The starting design was a 73-residue helical minibinder, modelled with its second and third helices lying against the bacterial phosphocarrier protein HPr. All structures and binding effects described here, however plausible, were computed rather than measured.

Target sequence: MPTHKAVVTASVGLHARPAAVFVRAVTDTGLPVTIAKAGISGVDARSLLQVMAADFHHGCEVELGVNETALNGPASHQEAREALKDLAGLLESQGAP

Starting design: SNAALAAFARRFAAARSYHQVTELLRALMDYLQKNDPEKLKAFDRLLEEAFQTGETLPGFIRGIIEILEYLMQ

Here is the predicted structure of the unmutated complex.
Amino acid sequence: MPTHKAVVTASVGLHARPAAVFVRAVTDTGLPVTIAKAGISGVDARSLLQVMAADFHHGCEVELGVNETALNGPASHQEAREALKDLAGLLESQGAP
Amino acid sequence: SNAALAAFARRFAAARSYHQVTELLRALMDYLQKNDPEKLKAFDRLLEEAFQTGETLPGFIRGIIEILEYLMQ
Repeated sequence: MPTHKAVVTASVGLHARPAAVFVRAVTDTGLPVTIAKAGISGVDARSLLQVMAADFHHGCEVELGVNETALNGPASHQEAREALKDLAGLLESQGAP
Repeated sequence: SNAALAAFARRFAAARSYHQVTELLRALMDYLQKNDPEKLKAFDRLLEEAFQTGETLPGFIRGIIEILEYLMQ
């Protein structure tokens, strides 16, 4: 299962506009991305409500993933890894001015 | 029920932090999943649309309340 770690850098955490921007980027991948932190199972990163309710704080380390059942062969695994890297970069860029 | 959604709207109006809002969102999700999953889906979609603008905590809370009022119609 492709995964990628990231840190939530938005000062408000994954709430309001930072969360909406992230969820839109996830939806644009066309992939069933999950986001998890210690103490919770991965939630559906395509859902703004689930992302906000999970309360990913500023500074929180998260793990992004794509379920293997959505992937078919080496090319789709590589596409998923690249998408997760881009999403991780987005999360880590939301703290920059 | 509309009575439950109205009660949630009042609780959101009293919230003063993102932590309080998060706890209320968890309770609302649980309620809607059990009682009206279609309104849960509608709430999720409307929430994303509402937060295309405005980033203050009061603005965020107002947006949630407006969605709840819409769903009570």

Binder helix 2 ran from target V12 and H15, touched by Y18, across target L49, M52, A53 and D55. On binder helix 3, D44 hydrogen-bonded to target S47 and the backbone of L48 and L49, while its neighbours rested against those two leucines. Beyond this helix, binder E55 met target R17, and binder F60 lay against target A16 and M52. Each variant was made from the best design so far, called the parent sequence, and compared with it.

## Variant 1: R26->Y, F43->S

Binder R26, in helix 2, had touched target A53 and hydrogen-bonded to its backbone, while F43, in helix 3, had rested on target L49. When binding was modelled with tyrosine and serine in their places, the result was a loss relative to the parent sequence, which was kept.

The variant could not be placed reliably on the target. Losing either the hydrogen bond or the nonpolar cover for L49 could have been responsible.

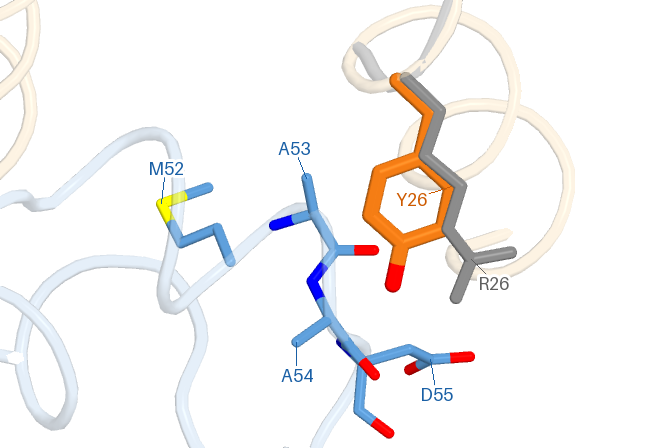
Binder edit R26->Y is overlaid on the parent pose near target M52, A53 and D55, with the old side chain gray, the new one orange and target residues blue. Only one of the repeated predictions is pictured each time, with dashes for its possible hydrogen bonds; only those that persist from model to model count as bonds in the text.

## Variant 2: F51->M

Binder F51, in helix 3, had only grazed target R17 and A20. For the binder in complex with HPr, F51->M was predicted to be an affinity-enhancing change, and it was carried forward.

M51 settled against target A16. Binder E48 also gained a salt bridge with target R24, and binder Q52 a hydrogen bond to the backbone of target A20. The flexible methionine probably reached a surface that the phenylalanine had left largely unused.

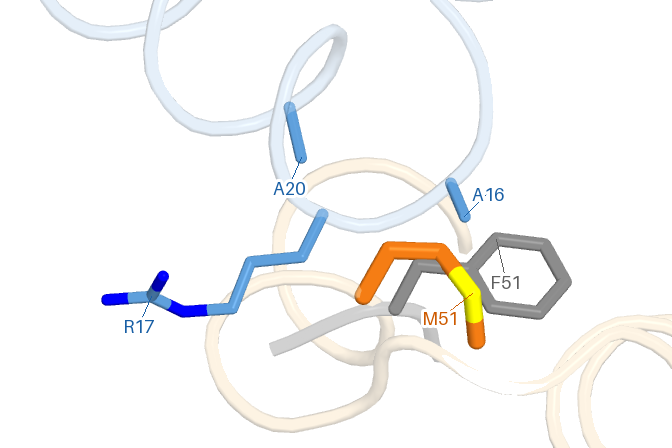
Binder edit F51->M is shown with target A16, R17 and A20.

## Variant 3: T22->S, E48->F

Binder T22, in helix 2, had touched target A53. E48, in helix 3, had lain against target A20, R24 and L48, pairing its charge with R24. The binder bearing both edits was predicted to stick far better than the parent sequence, and replaced it.

S22 hydrogen-bonded to the backbone of target M52 and touched A53 and D55, while F48 lay on target V23, R24 and L48. Binder H19 gained a hydrogen bond to target D55, although binder D44 and Q52 each lost one to the target backbone. The smaller serine may have let helix 2 sit closer, and removing the glutamate may have avoided burying a charge beside nonpolar residues. Neither edit was tested alone.

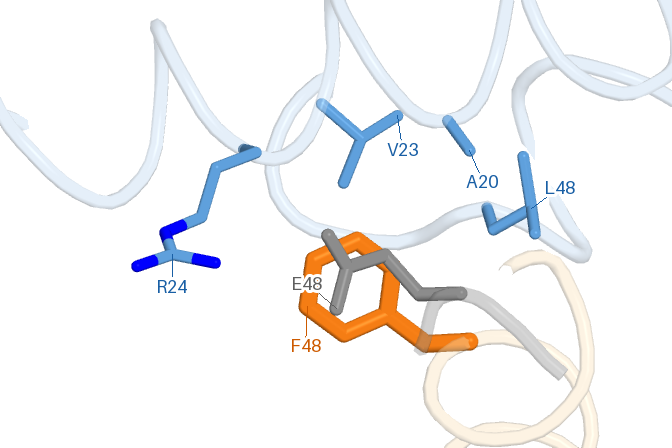
Binder edit E48->F is shown with target A20, V23, R24 and L48.

## Variant 4: Y18->Q, D44->I

Binder Y18 had covered target V12, H15 and A16, and D44 had hydrogen-bonded to target S47 and the backbone of L49. Computed binding for this pair of edits showed a large loss, so the parent sequence stood.

No dependable bound arrangement emerged. Isoleucine has no side-chain atoms that can replace the aspartate's hydrogen bonds, and glutamine lacks the broad face of a ring, so either edit or both could have done the damage.

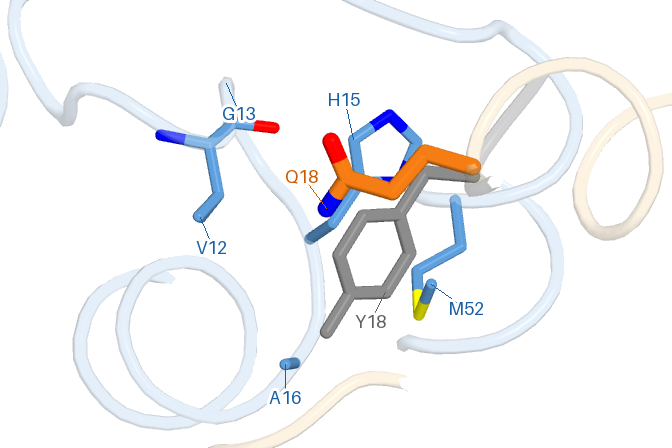
Binder edit Y18->Q is overlaid on the parent pose near target V12, H15, A16 and M52.

## Variant 5: K34->R

Binder K34, in helix 2, had made no lasting contact with the target. In the modelled complex, K34->R was an affinity-neutral change, and it was not retained.

The arginine made no lasting contact either, although binder M29 picked up contacts with target Q50 and A53. Exchanging one positive side chain for another outside the interface presumably mattered little.

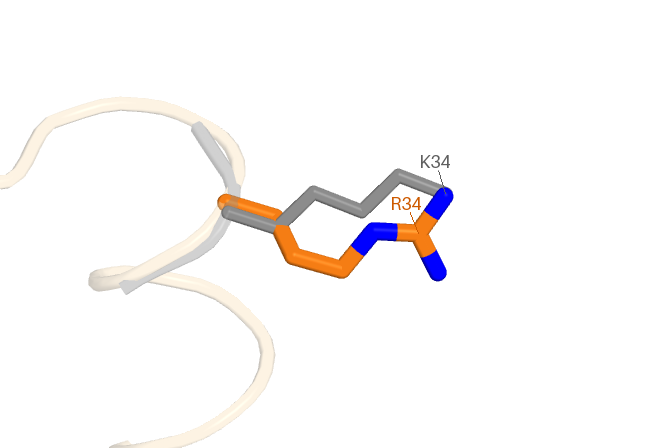
Binder edit K34->R is shown with no target residue near enough to draw.

## Variant 6: Y18->T, L25->V, F48->W

Binder Y18 had contacted target V12, H15 and A16; L25, in helix 2, target L49, M52 and A53; and F48 target V23, R24 and L48. The binder bearing all three edits was expected to stick far worse than the parent sequence, and was set aside.

T18 no longer reached A16, V25 kept only A53, and W48 exchanged R24 for A20. Binder D44 lost its hydrogen bonds to target S47 and L49, while binder S22 gained bonds to target H15 and D55. Shrinking two side chains on one helix and enlarging one on the other may have tilted the binder, but no single edit could be blamed.

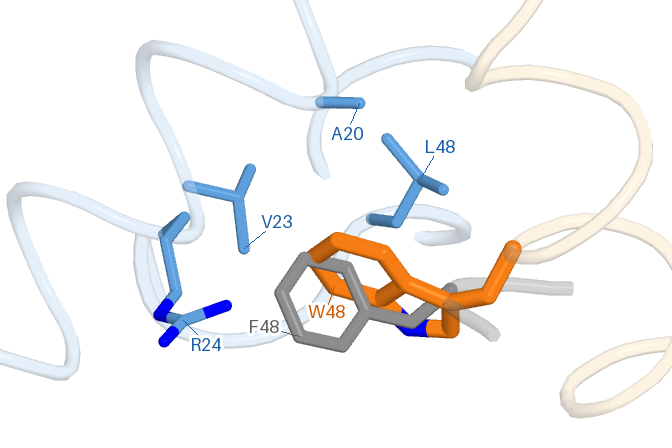
Binder edit F48->W is shown with target A20, V23, R24 and L48.

## Variant 7: H19->K, M51->Y

Binder H19, in helix 2, had hydrogen-bonded to target D55, and M51 had by now come to rest on target L48. When binding was computed for this variant, the result was parity with the parent sequence, which stayed in place.

K19 scarcely reached D55, whereas Y51 lay against target A20 and R24 and hydrogen-bonded to the latter. Binder R26 and D44 each lost a bond to the target backbone. The gains and losses may have cancelled.

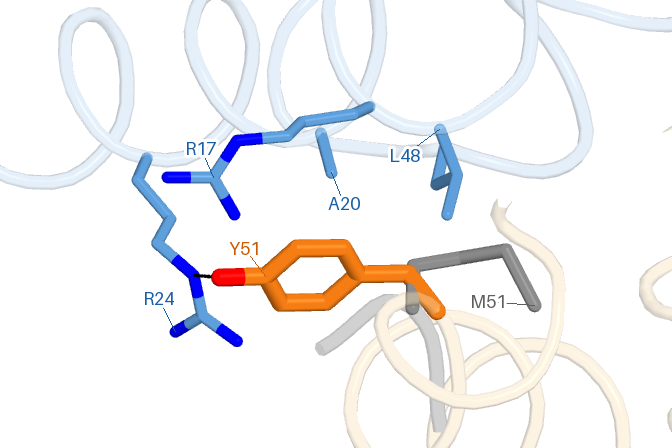
Binder edit M51->Y is shown with target R17, A20, R24 and L48.

## Variant 8: Y18->W

Binder Y18 had sat on the target loop carrying V12, H15 and A16. For the bound pair, Y18->W was predicted to be affinity-neutral, and tyrosine was kept.

W18 held H15 and A16 and traded V12 for target M52, while binder S22 and R26 each lost an interaction with target A53. The larger ring apparently moved the contact without improving it.

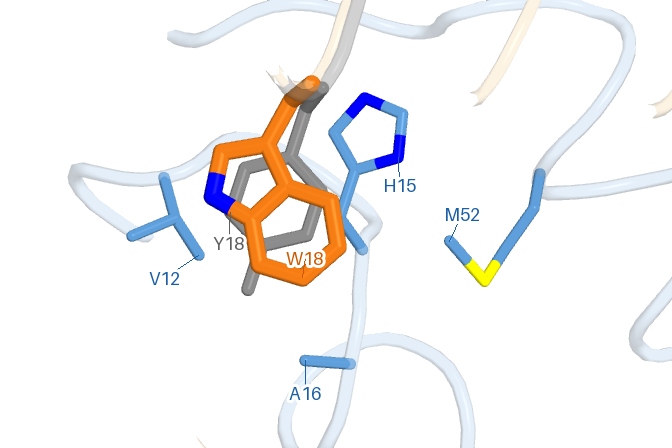
Binder edit Y18->W is shown with target V12, H15, A16 and M52.

## Variant 9: F48->L

Binder F48 had leaned on target V23, R24 and L48. With leucine there, the binder was predicted to stick about as well as the parent sequence, so the edit was not adopted.

The leucine touched the same three residues as well as target A20, suggesting that this patch did not require an aromatic ring.

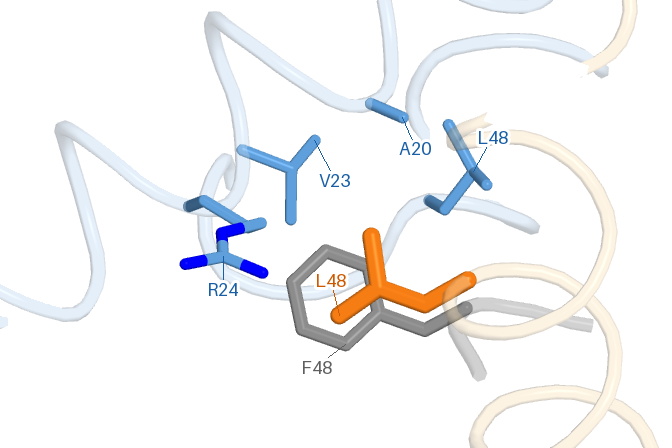
Binder edit F48->L is shown with target A20, V23, R24 and L48.

## Variant 10: L25->Q

Binder L25 had nestled among target L49, M52 and A53. Modelling the binding of L25->Q gave a loss relative to the parent sequence, and leucine remained.

Q25 still touched L49 and A53 but lost M52. A polar amide was probably a poor match for this nonpolar patch, where it would shed water without finding hydrogen-bond partners.

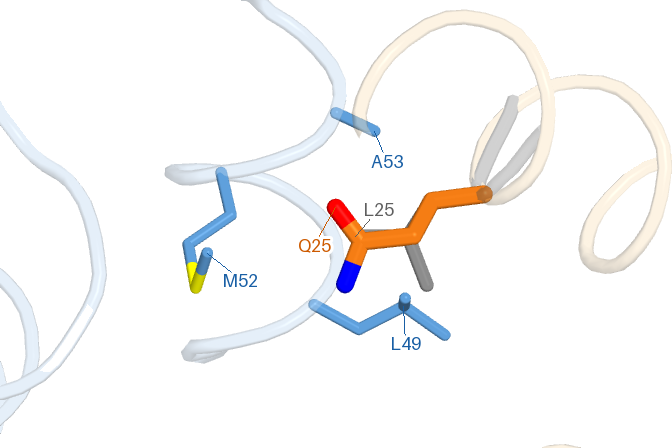
Binder edit L25->Q is shown with target L49, M52 and A53.

## Variant 11: G54->V, E55->D, F60->I

In the binder loop after helix 3, G54 had made no persistent target contact and E55 had only brushed target A16. F60, in helix 4, had touched target M52. Together the three edits were predicted to be strongly affinity-enhancing, and this variant became the parent sequence.

V54 and I60 both contacted target A16, and binder D55 formed a salt bridge with target R17. The backbones of binder V54 and M51 each hydrogen-bonded to the backbone of R17. M51 also regained A16, which binder Y18 gave up. Valine, being less flexible than glycine, may have steadied the loop for backbone pairing, though its contribution was not isolated.

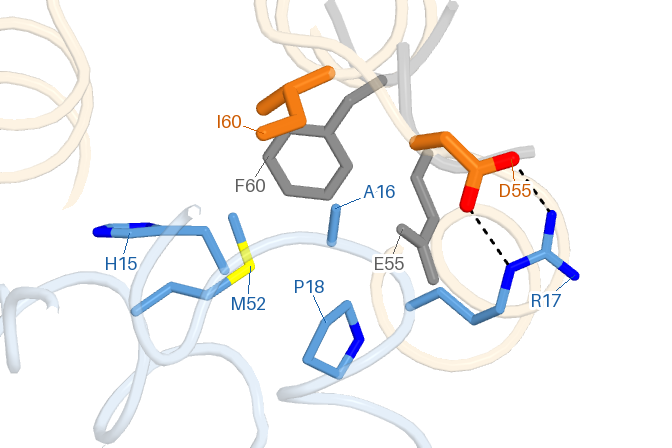
Binder edits F60->I and E55->D are shown with target H15, A16, R17 and M52.

## Variant 12: Y18->H, M29->N, D55->F

Binder Y18 had touched target V12 and H15, M29 in helix 2 had touched target L49, and binder D55 had paired with target R17. The binder bearing these edits was expected to hold about as well as the parent sequence, which was retained.

H18 kept H15, N29 still met L49, and F55 lay against R17. Each position preserved some contact, and a ring against the arginine may have stood in for the salt bridge.

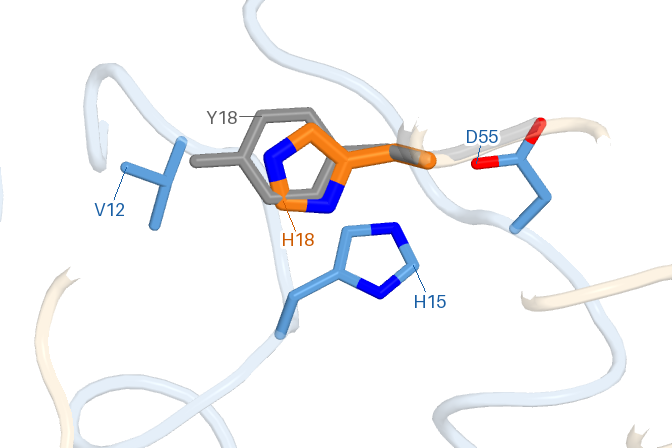
Binder edit Y18->H is shown with target V12, H15 and D55.

## Variant 13: F48->Q

Binder F48 had spanned target A20, V23, R24 and L48. Predicted binding for F48->Q came out level with the parent sequence, and phenylalanine stayed.

Q48 touched V23 and hydrogen-bonded to the backbone of A20, perhaps compensating for the lost packing. Since an uncharged polar residue also served, the gain in variant 3 may have owed more to removing the charge, or to binder S22, than to the ring itself.

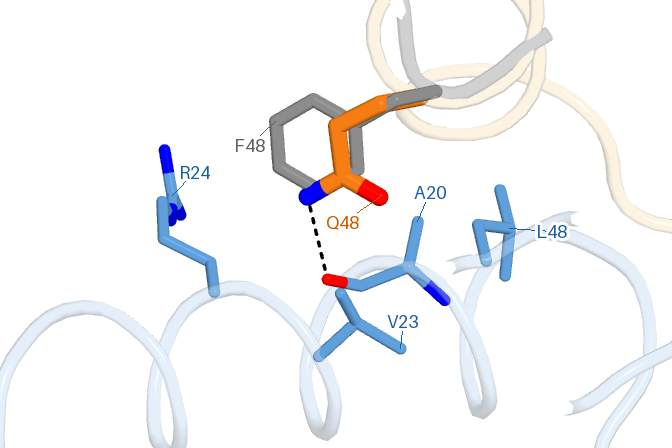
Binder edit F48->Q is shown with target A20, V23, R24 and L48.

## Variant 14: M29->R

Binder M29 had rested against target L49. In the computed complex, M29->R was an affinity-neutral change and was not carried forward.

R29 kept that contact, and binder R26 gained one with target A53. The position probably lay near enough to solvent for arginine to pack with its hydrocarbon stem while leaving its charge exposed.

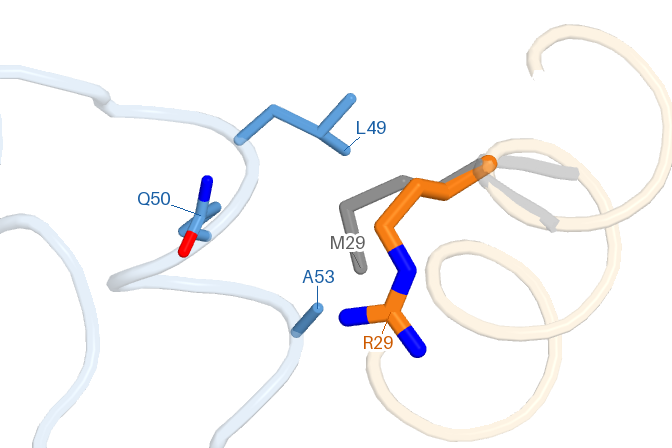
Binder edit M29->R is shown with target L49, Q50 and A53.

## Variant 15: D55->V

Binder D55 had formed the loop's salt bridge with target R17. The binder bearing D55->V was modelled as sticking about as well as the parent sequence, which went on unchanged.

V55 only skimmed target V12, A16 and R17. The salt bridge therefore seemed dispensable, as exposed charge pairs often are because water competes for both partners.

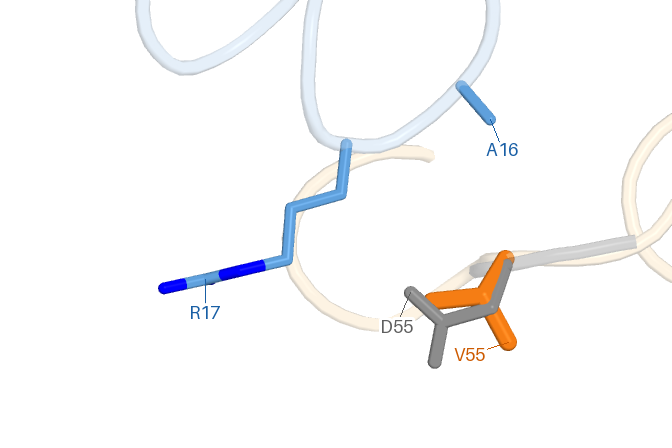
Binder edit D55->V is shown with target A16 and R17.

## Variant 16: R10->A, A15->V

Neither binder R10, in helix 1, nor A15, in the following loop, had consistently touched the target. When binding was calculated with both edited, the result was parity, and the parent sequence was kept.

The new residues also stayed off the interface, which likely explained the result. Binder R26 gained a contact with target A53 without evident benefit.

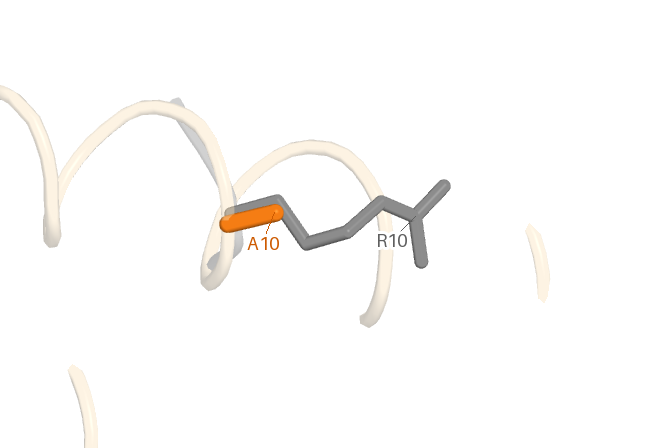
Binder edit R10->A is shown with no target residue close enough to appear.

## Variant 17: F48->H, V54->L

Binder F48 had covered target A20, V23, R24 and L48, while V54 had touched target A16 and paired with the backbone of R17. For the complex, the two edits were predicted to be affinity-reducing, and they were dropped.

H48 lost R24, and L54 kept the backbone bond but lost A16. Because position 48 had tolerated leucine and glutamine, a poorer fit at 54 was a plausible cause, although the histidine could not be excluded.

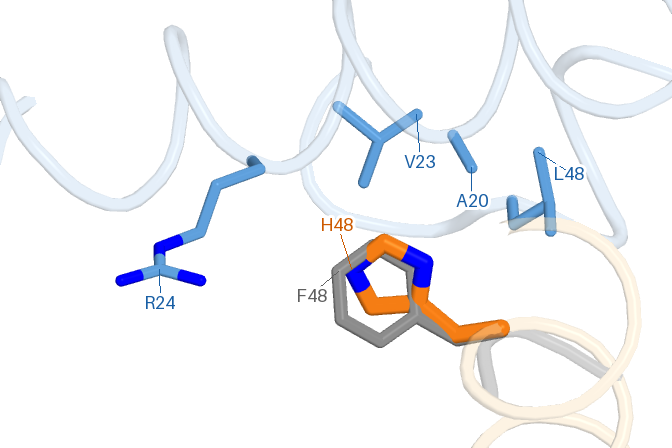
Binder edit F48->H is shown with target A20, V23, R24 and L48.

## Variant 18: S22->N, R26->I

Binder S22 had hydrogen-bonded to the backbone of target M52 and touched A53 and D55, whereas R26 had by now only glanced off A53. The binder bearing both edits was predicted to stick far worse, leaving the parent sequence in place.

N22 kept the serine's contacts and added a hydrogen bond to target D55, and I26 remained marginal. Elsewhere, binder Y18 lost target V12, H19 its bond to target D55, and V54 target A16, while binder T53 and I60 gained contacts. A bulkier residue at 22 may have shifted the binder, but the local contacts did not explain so large a loss.

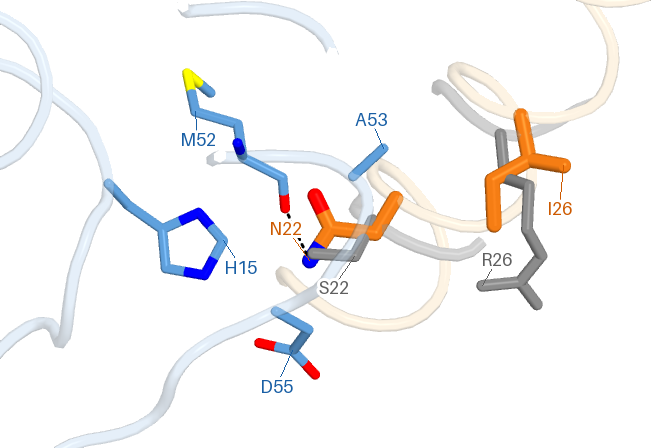
Binder edits S22->N and R26->I are shown with target H15, M52, A53 and D55.

## Variant 19: M51->E

Binder M51 had contacted target A16, L48 and M52 and paired with the backbone of R17. Computed binding for M51->E showed a loss relative to the parent sequence, so methionine stayed.

E51 retained only L48. Binder V54 also lost target A16, and binder D44 lost its packing against target S47 and its bond to the L48 backbone. A carboxylate was probably ill suited to these nonpolar surroundings.

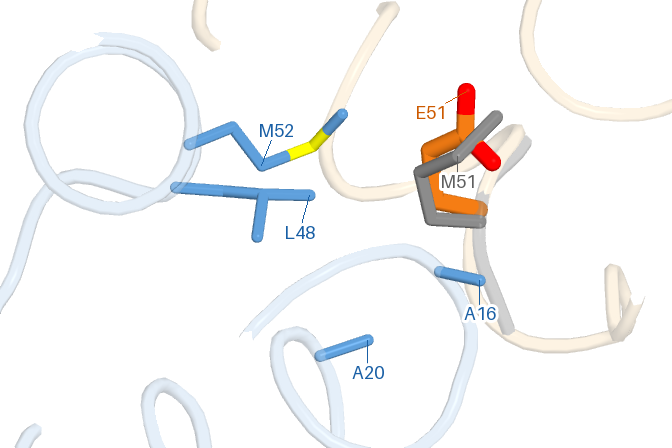
Binder edit M51->E is shown with target A16, A20, L48 and M52.

## The final design

The best design overall was variant 11, which carried T22->S, E48->F, F51->M, G54->V, E55->D and F60->I. It was predicted to bind far better than the starting design, with a confidently modelled interface.

Final sequence: SNAALAAFARRFAAARSYHQVSELLRALMDYLQKNDPEKLKAFDRLLFEAMQTVDTLPGIIRGIIEILEYLMQ

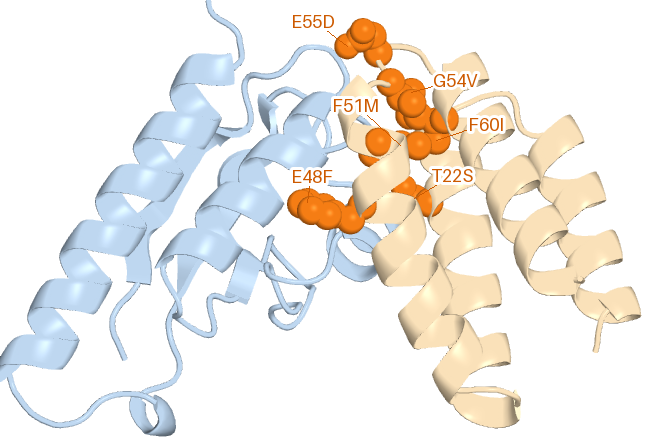
The whole final complex is shown with the target pale blue, the binder pale orange and side chains that differ from the start as orange spheres.

The predictions favored a binder that covered target A16, L48, L49 and M52 with nonpolar side chains. The clearest cases were leucine at binder position 25 and methionine at 51, where glutamine and glutamate, respectively, were unfavorable. Binder F43, L47, V54 and I60 completed this cover. Around it, the favored design made hydrogen bonds to the target backbone from a small serine at 22, an aspartate at 44 and the main chain at 51 and 54, although the side-chain preferences at 22, 43, 44, 54 and 60 rested on combined edits, and 47 was never varied.

Binder position 48 did about equally well with uncharged phenylalanine, leucine or glutamine, and position 18 accepted tyrosine, tryptophan or histidine. Positions 29 and 55 were permissive, and edits outside the interface offered no predicted gain. Above all, the predictions argued against placing polar or charged groups in the nonpolar centre and, less certainly, against removing binder D44 or F43, losing the ring at 18, or enlarging the residues at 22 and 54.